The starting design is a 79-residue minibinder that lays its third strand against a strand of the target, an integron protein from Bermanella marisrubri. Every structure and binding effect described here is predicted by computation, not measured.

Target sequence: MFRESKLKHYLFLGLLVIAANKVCAESVPVMVGGYEELDACSTLAAITERMPLFSAPNASTKVVVTMEKGTYFVICDSAIGGWSGIVFGDDLSSCGLTSPIATRKPYGGECHSGWIKSEKIEIIAG

Starting binder sequence: MTIEELLERIIELQVELVEKGNKVKLEMVFPPDGKEYVSVEILDKNHNFDAYRVFGFGDEKQFKKDLEELIEKLEEKLQ

Folding the sequences together gives this model.
């Protein structure tokens, strides 16, 4: 009887820890497209220093990949707090964003997508 | 301001933006799993598109700060 009570106590504590850890695993998809006649992502930019690409617009979230200085990407989305939602890959033309997408939707293509701080970006064209 | 008061202000701003001729989409989502967010998308008369999104991450203090910044952005769009 006493040992069963301790097991329930540990399960309760474990559930609390698990709930706290969910914040760190948060992911927010980068939205692409918009109005019918707008490009899916119109701004070409480059990263000004080596930095992580985050899974959500929050620096406590998972790092999708680390971007090297000078990596080119397109800006597709934004979030409050100075965040840019971006897409990049070895060849930007292969990311499926070279033509308009009429309905704003989550990026589902083959390239990397995620969030970086807007202050680390150099706009090249847009 | 409380989160409720901040949300009420955002709704007021959405109404004012529509009255000025903007097309505005407002989403306020508070699901049981705590993945709350607020999103405002604005298409103005000149076809300029802006999107302002705030995400909760279980951090109420940061969520309130981000809602305050959202309000500032919406007030700027009204000018």
């Amino acid at each position: 009887m006493f040992r069963e009570s301790k097991l329930k106590h540990y399960l309760f504590l474990g559930l609390l820890v698990i709930a706290a850890n969910k914040v760190c695993a948060e992911s927010v998809p980068v939205m692409v497209g918009g109005y019918e006649e707008l490009d899916a992502c119109s701004t070409l930019a480059a990263i000004t220093e080596r930095m992580p690409l985050f899974s959500a617009p929050n620096a406590s979230t998972k790092v999708v990949v680390t971007m090297e200085k000078g990596t080119y990407f397109v800006i597709c989305d934004s979030a409050i707090g100075g965040w840019s939602g971006i897409v990049f890959g070895d060849d930007l033309s292969s990311c499926g964003l070279t033509s308009p997408i009429a309905t704003r939707k989550p990026y589902g293509g083959e390239c990397h997508s995620g969030w970086i701080k807007s202050e680390k970006i150099e706009i090249i064209a847009g | 301001m409380t989160i409720e008061e901040l949300l009420e202000r955002i709704i007021e701003l959405q109404v004012e933006l529509v009255e000025k001729g903007n097309k505005v989409k407002l989403e306020m989502v508070f699901p049981p799993d705590g993945k709350e967010y607020v999103s405002v998308e604005i298409l103005d008369k000149n076809h300029n598109f802006d999107a302002y999104r705030v995400f909760g991450f279980g951090d109420e203090k940061q969520f309130k700060k981000d809602l305050e910044e959202l309000i500032e952005k919406l007030e700027e769009k009204l000018q």

Along that third strand, Ala51 and Arg53 make backbone hydrogen bonds to target Ser78 and Ile80, and Arg53 forms a salt bridge with target Asp77. The binder surrounds Ile80 with Tyr52, Val54 and, from its second helix, Asp66, Glu69 and Leu70. On one flank, binder Phe55 and Phe57 cover target Val28 and Pro57. On the other, binder Glu41 and Phe49 meet target Arg104, while binder Leu43 rests on target Tyr35.

The first mutant of the binder combines A51F, at the hydrogen bond to target Ser78, with E69Y, beside target Ile80. It ranks far lower than the start. The model cannot place it reliably; one or both rings may be too bulky.

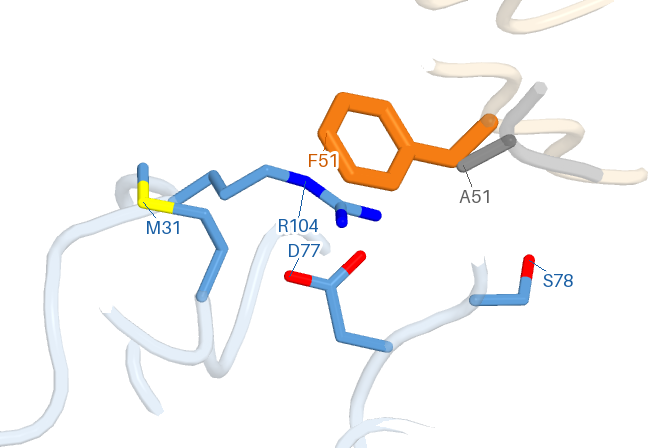
A51F near target Asp77, Ser78 and Arg104, with the old side chain gray, the new one orange and target residues blue. The close-ups each come from a single predicted structure, whose polar contacts are dashed; the text counts only contacts that most of the models share.

F55M replaces the ring lying against target Val28, Pro57 and Ala79, and E69R reverses a charge next to target Ile80. By the model, this pair is much less likely to bind. No dependable pose emerges, though a flexible methionine plausibly covers that nonpolar patch less well than phenylalanine.

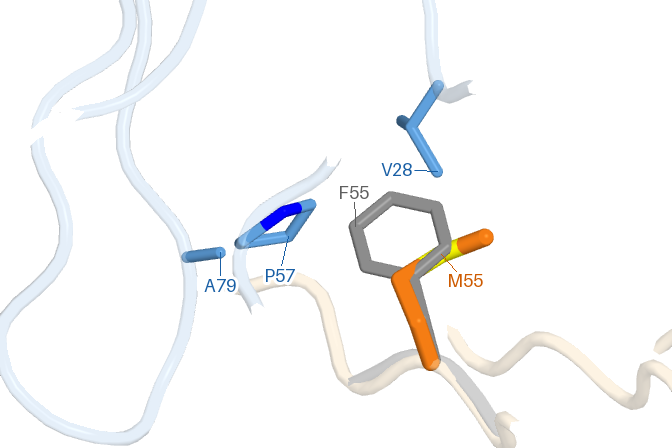
F55M laid onto the earlier pose, with target Val28, Pro57 and Ala79.

A51V enlarges the strand residue bonded to target Ser78, while D66Y replaces an acid touching target Ile80. Together they are predicted to stabilize the complex greatly, and this becomes the best design so far. Val51 keeps the backbone bond, and Tyr66 reaches both Ile80 and Gly81 of the target. Valine favors strands, and a ring suits a nonpolar neighbor better than a carboxylate does, so either mutation could be responsible.

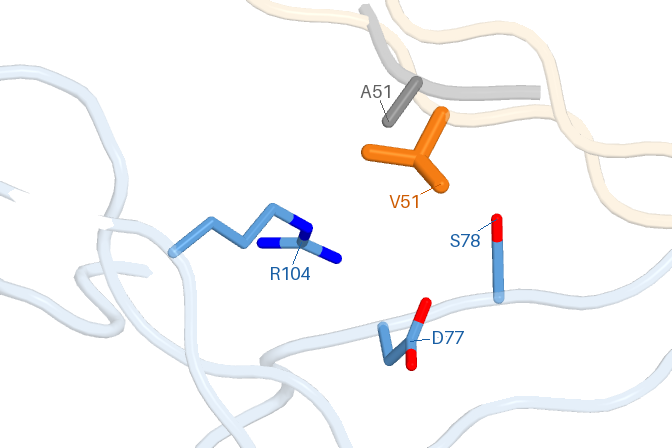
A51V with target Asp77, Ser78 and Arg104.

On that background, Y37H alters a second-strand residue with no lasting contact, R53N removes the salt bridge to target Asp77, and Y66I replaces the ring over target Ile80 and Gly81. The mutant ranks far lower. Asn53 keeps the backbone pairing, hydrogen-bonds to target Asp77 and Ser78, and touches Ala79. Binder Ile66 and Leu70 meet target Ile80, but Ile66 misses Gly81. The new hydrogen bonds apparently do not make up for the lost charge pair and ring.

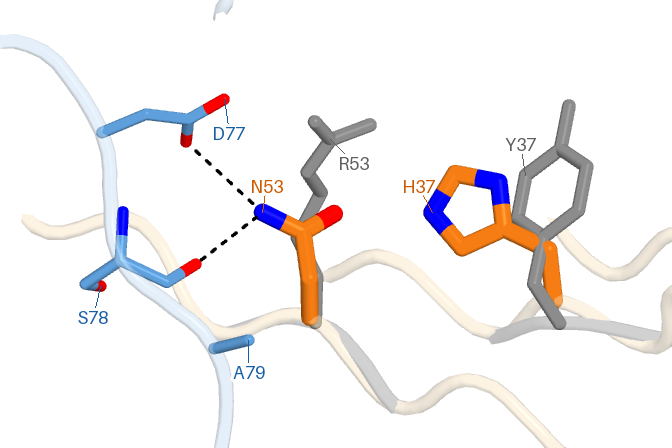
R53N and Y37H, the old binder laid onto the new pose, with target Asp77, Ser78 and Ala79.

E41Q neutralizes the salt-bridge partner of target Arg104, and V54W enlarges a strand residue touching target Ile80. The predicted result is a strongly destabilized complex. With no trustworthy placement, the cause is uncertain, but tryptophan may overcrowd the space around Ile80.

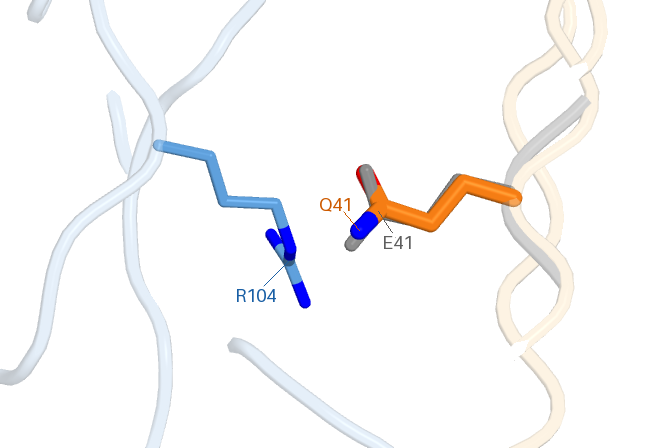
E41Q laid onto the earlier pose, with target Arg104.

The next mutant strips the side chain resting on target Tyr35 with L43G, repeats R53N opposite target Asp77, and changes the ring over target Ile80 and Gly81 with Y66H. It ranks lower than the best design so far. Gly43 only grazes Tyr35, Asn53 bonds as it did before, and binder Phe49 leaves target Arg104. His66 retains both of tyrosine's contacts, which may be why the drop is smaller than when Asn53 came with Ile66.

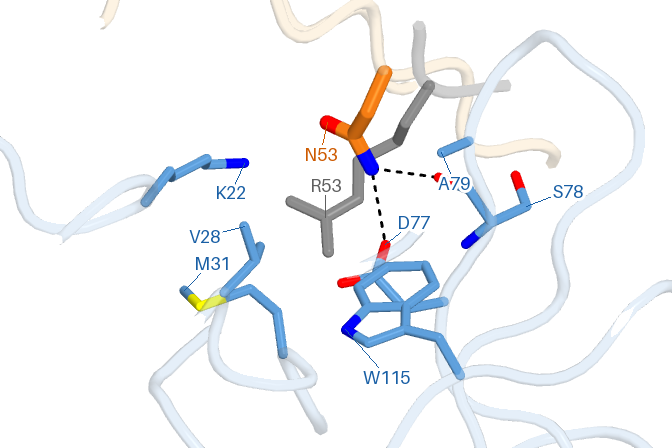
R53N among target residues including Asp77, Ser78 and Ala79.

V29S and P31W change first-strand and loop residues that have no steady partner, and L43E puts an acid in place of the leucine on target Tyr35. Binding becomes far less likely, by the model. None of the new residues holds a contact, and binder Phe57 loses target Val28. A carboxylate is probably a poor substitute for leucine against a ring, and the other two mutations may disturb the fold.

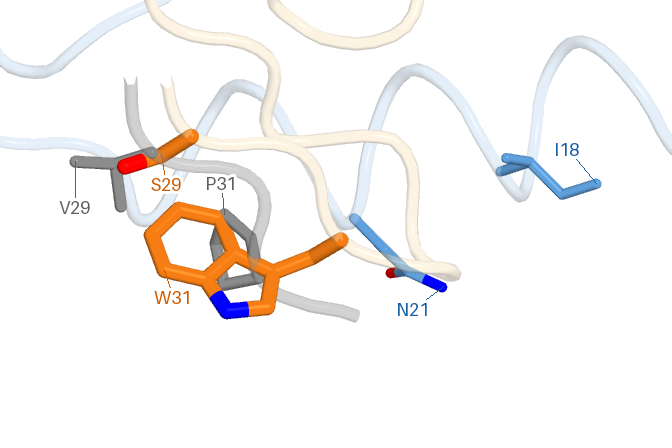
P31W and V29S with target Ile18 and Asn21.

V29D adds an acid away from the contacts, and Y66E adds another where tyrosine covers target Ile80 and Gly81. This mutant ranks far lower. Glu66 touches only Ile80, although binder Arg53 picks up target Ala79. Likely costs are the lost ring and aspartate's poor fit in a strand.

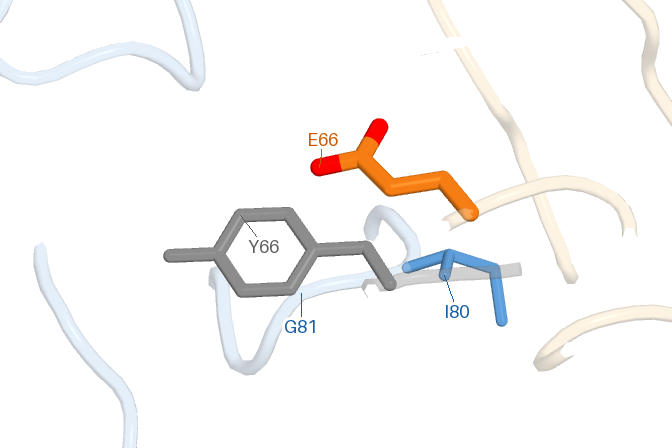
Y66E with target Ile80 and Gly81.

E41R and E69R reverse the charges facing target Arg104 and Ile80, while V51A restores alanine at the bond to target Ser78. The trio is predicted to destabilize the complex severely. Its pose is unresolved, so repulsion between binder Arg41 and target Arg104 is only a reasonable guess.

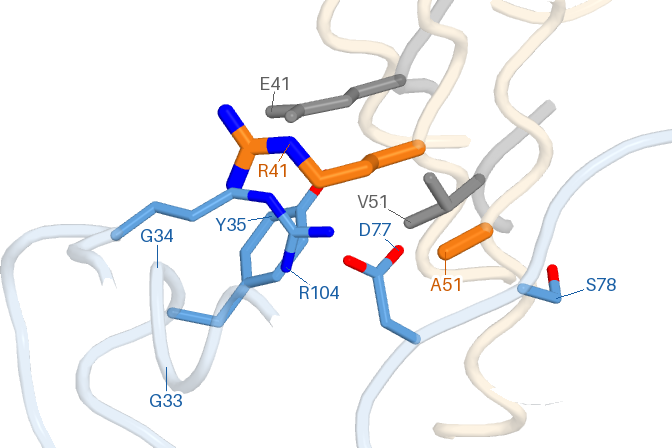
V51A and E41R with target Tyr35, Asp77, Ser78 and Arg104.

P31N changes a loop residue without a partner, L43I reshapes the contact with target Tyr35, and Y66E again replaces the ring at target Ile80 and Gly81. The ranking falls steeply. The binder shifts, with Ile43 still on Tyr35 and Glu66 again short of Gly81. Two large losses sharing Y66E cast suspicion on it, though neither tests it alone.

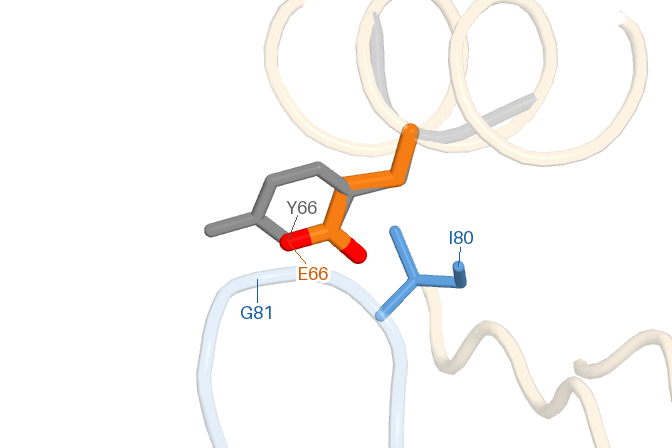
Y66E, the old binder laid onto the new pose, with target Ile80 and Gly81.

H47F alters a residue that brushes target Tyr35, Glu37 and Leu38, Y52R alters one that brushes target Ile80, and Y66F takes the hydroxyl off the ring over Ile80 and Gly81. The model finds this mutant much less likely to bind. It yields no reliable contacts to explain why, but keeping a ring at binder position 66 is evidently no guarantee.

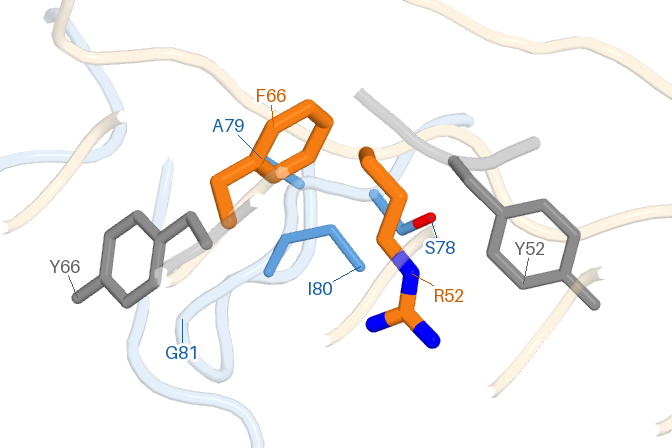
Y52R and Y66F laid onto the earlier pose, with target Ser78 through Gly81.

K23R and K35N replace first-strand and loop lysines that have no steady contact in the best design so far, and E41L removes the salt bridge to target Arg104. The mutant ranks higher, and all three mutations are carried forward. In a shifted pose, Arg23 lies on target Tyr35 and pairs with target Glu37, Asn35 hydrogen-bonds to the backbone of target Ala25, and Leu41 rests against Arg104. Binder Leu43 gains target Leu38 as binder Phe49 leaves Arg104. The new contacts seem to outweigh the old salt bridge, with leucine perhaps using the nonpolar stem of the arginine.

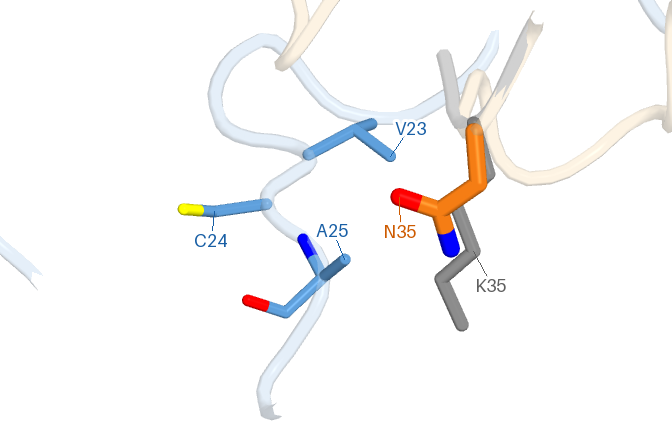
K35N, the old binder laid onto the new pose, with target Val23, Cys24 and Ala25.

L43S shrinks the residue now touching target Tyr35 and Leu38, and Y66L makes the contact at target Ile80 and Gly81 aliphatic. A large destabilization is predicted. Ser43 keeps only Tyr35 and Leu66 only Ile80. The binder moves, its Tyr52 and Arg53 gaining target Ile80 and Ala79 while its Arg23 loses both partners. Smaller side chains at two sites may no longer hold it in position.

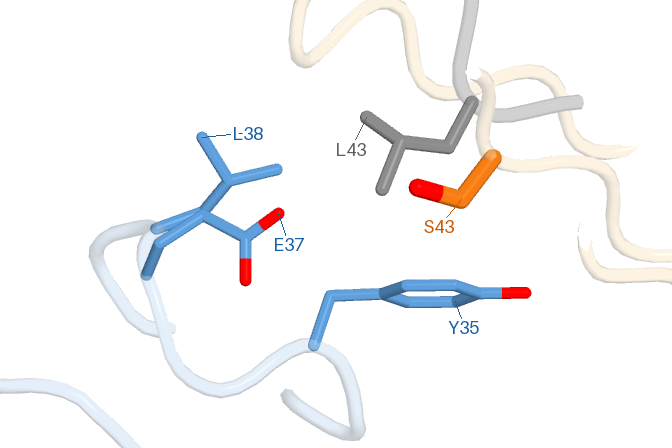
L43S with target Tyr35, Glu37 and Leu38.

S39T in the second strand and K65E in the second helix both change residues with no persistent target contact. The mutant is more likely to bind, by the model, and becomes the best design so far. The contacts do not explain this: neither new residue engages the target, and binder Phe57 loses a contact with target Ala25. Threonine's preference for strands or the change in net charge might contribute.

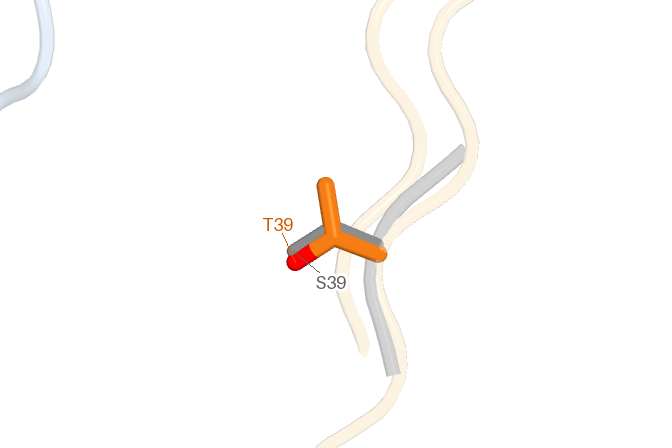
S39T, with no target residue close enough to be drawn.

F49W enlarges a ring that now sits on target Tyr35 and Leu38, and F55Y adds a hydroxyl to the one on target Val28, Pro57 and Ala79. The pair ranks far lower. No convincing complex is modelled, which suggests that at least one site has little tolerance for extra bulk or polarity.

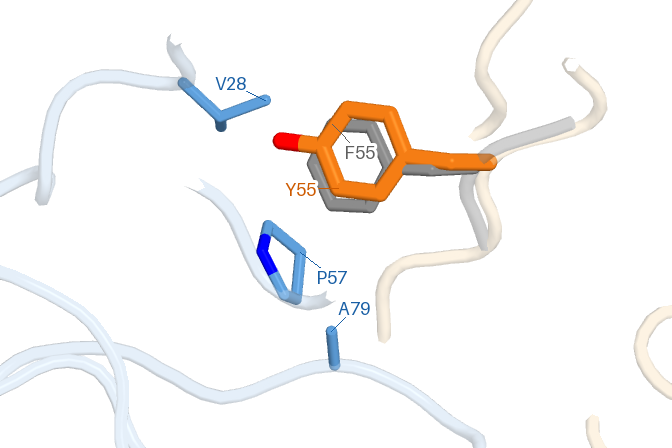
F55Y laid onto the earlier pose, with target Val28, Pro57 and Ala79.

F49Y and F55W change the same two rings the other way round, joined by K25F at a first-strand lysine lying against target Tyr35. These mutations are predicted to destabilize the complex sharply. The binder again has no clear placement. Phenylalanine may fit closely at one or both sites, though K25F could share the blame.

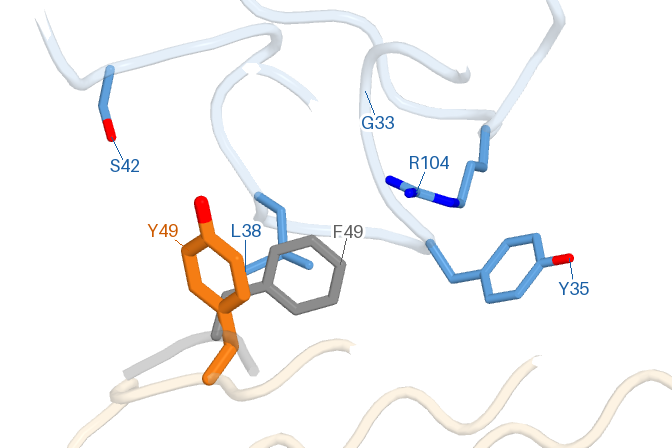
F49Y with target Tyr35, Leu38 and Arg104.

K25M removes the charge beside target Tyr35, and E69K reverses the one beside target Ile80. This mutant ranks lower. Lys69 still touches Ile80, but the pose shifts: Met25 disengages, binder Arg23 loses target Tyr35 and Glu37, and binder Phe49 loses target Leu38. Binder Arg53 also comes close to target Arg104, so repulsion may add to the cost of the loosened flank.

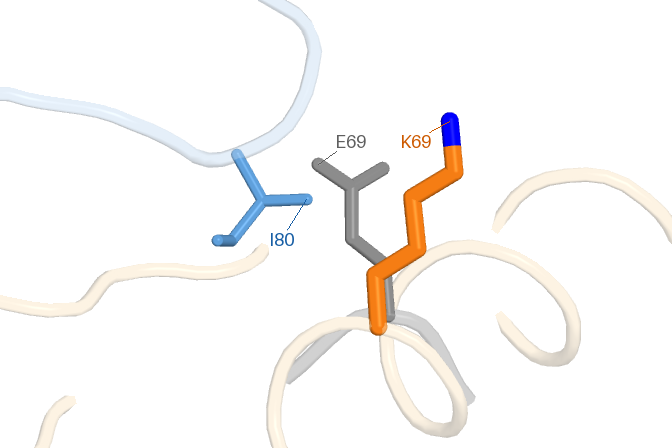
E69K with target Ile80.

L41H changes the leucine on target Arg104, F49D the ring on target Tyr35 and Leu38, and K73M a helix lysine touching target Ile80. By the model, the mutant is less likely to bind. His41 touches Arg104 and Tyr35, both it and binder Arg23 make backbone hydrogen bonds to Tyr35, and binder Val51 gains target Asp77. Met73 stays on Ile80, while Asp49 keeps only Leu38. Trading an aromatic contact for an acid may cost more than the added bonds return.

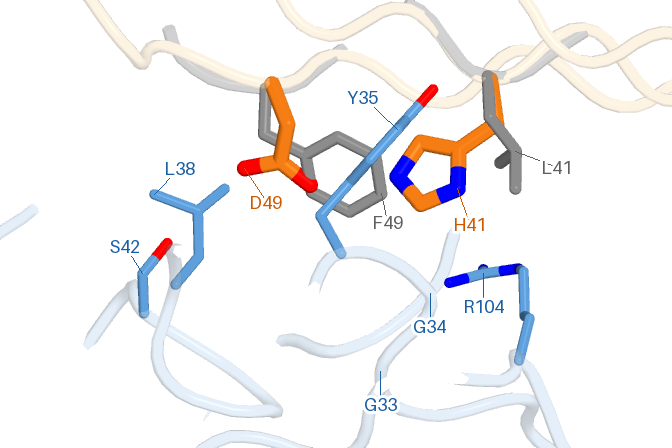
L41H and F49D, the old binder laid onto the new pose, with target Tyr35, Leu38 and Arg104.

K25E reverses the charge at target Tyr35, F57M replaces the loop ring spanning target Val28, Ala56, Pro57 and Asn58, and E69Y puts a ring beside target Ile80. The mutant ranks far lower. The model settles on no pose, leaving the cause open, though losing the broad Phe57 contact is a plausible part of it.

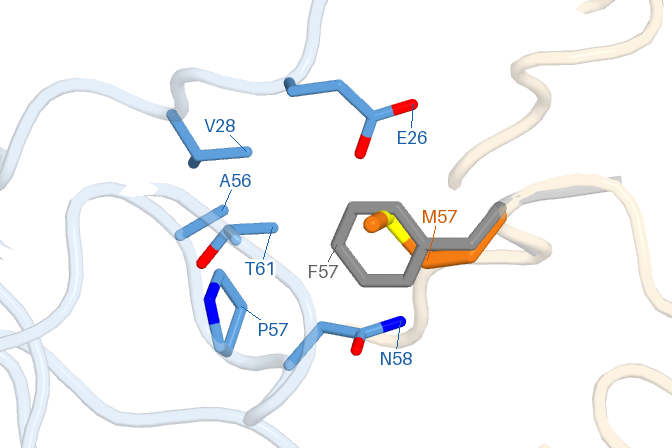
F57M laid onto the earlier pose, with target Val28, Ala56, Pro57 and Asn58.

The best design overall carries A51V, D66Y, K23R, K35N, E41L, S39T and K65E. It ranks far higher than the start, and its interface is predicted with confidence.

Final binder sequence: MTIEELLERIIELQVELVEKGNRVKLEMVFPPDGNEYVTVLILDKNHNFDVYRVFGFGDEKQFKEYLEELIEKLEEKLQ

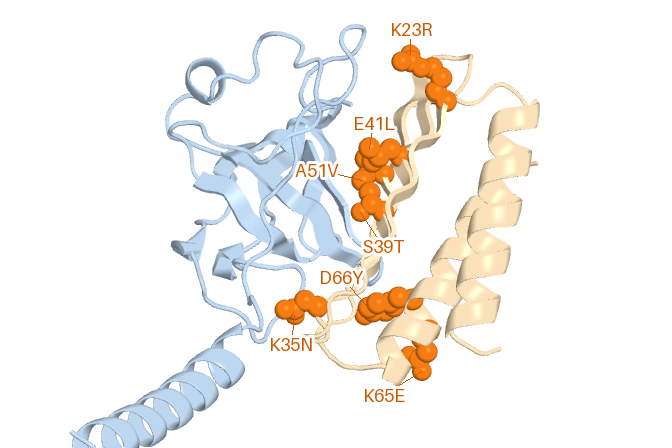
The whole final complex, with the target pale blue, the binder pale orange and the side chains that differ from the start as orange spheres.

The predictions favor a binder that pairs a strand with target Ser78 through Ile80 and covers the surfaces on either side, although every preference here is inferred from mutations made in combination. At the center, they favor a compact valine at binder position 51, Arg53 for the salt bridge to target Asp77, and Val54, Tyr66, Glu69 and Lys73 around target Ile80, with the tyrosine extending to Gly81. The target's Val28 and Pro57 patch is best served by phenylalanines at binder positions 55 and 57. Its Tyr35 and Leu38 flank suits the binder's nonpolar Leu43 and Phe49, supported by the long side chains of Lys25 and Arg23, the latter also pairing with target Glu37. Target Arg104 need not have an acidic partner, since binder Leu41 can lie against it.

The predictions argue against small or acidic replacements for binder Leu43, an acid at 49, acidic or aliphatic residues at 66, bulkier rings along the third strand, and positive charge at 41 or 69. They also suggest that extra hydrogen bonds are a poor trade when they come at the expense of the rings covering this target's nonpolar surface.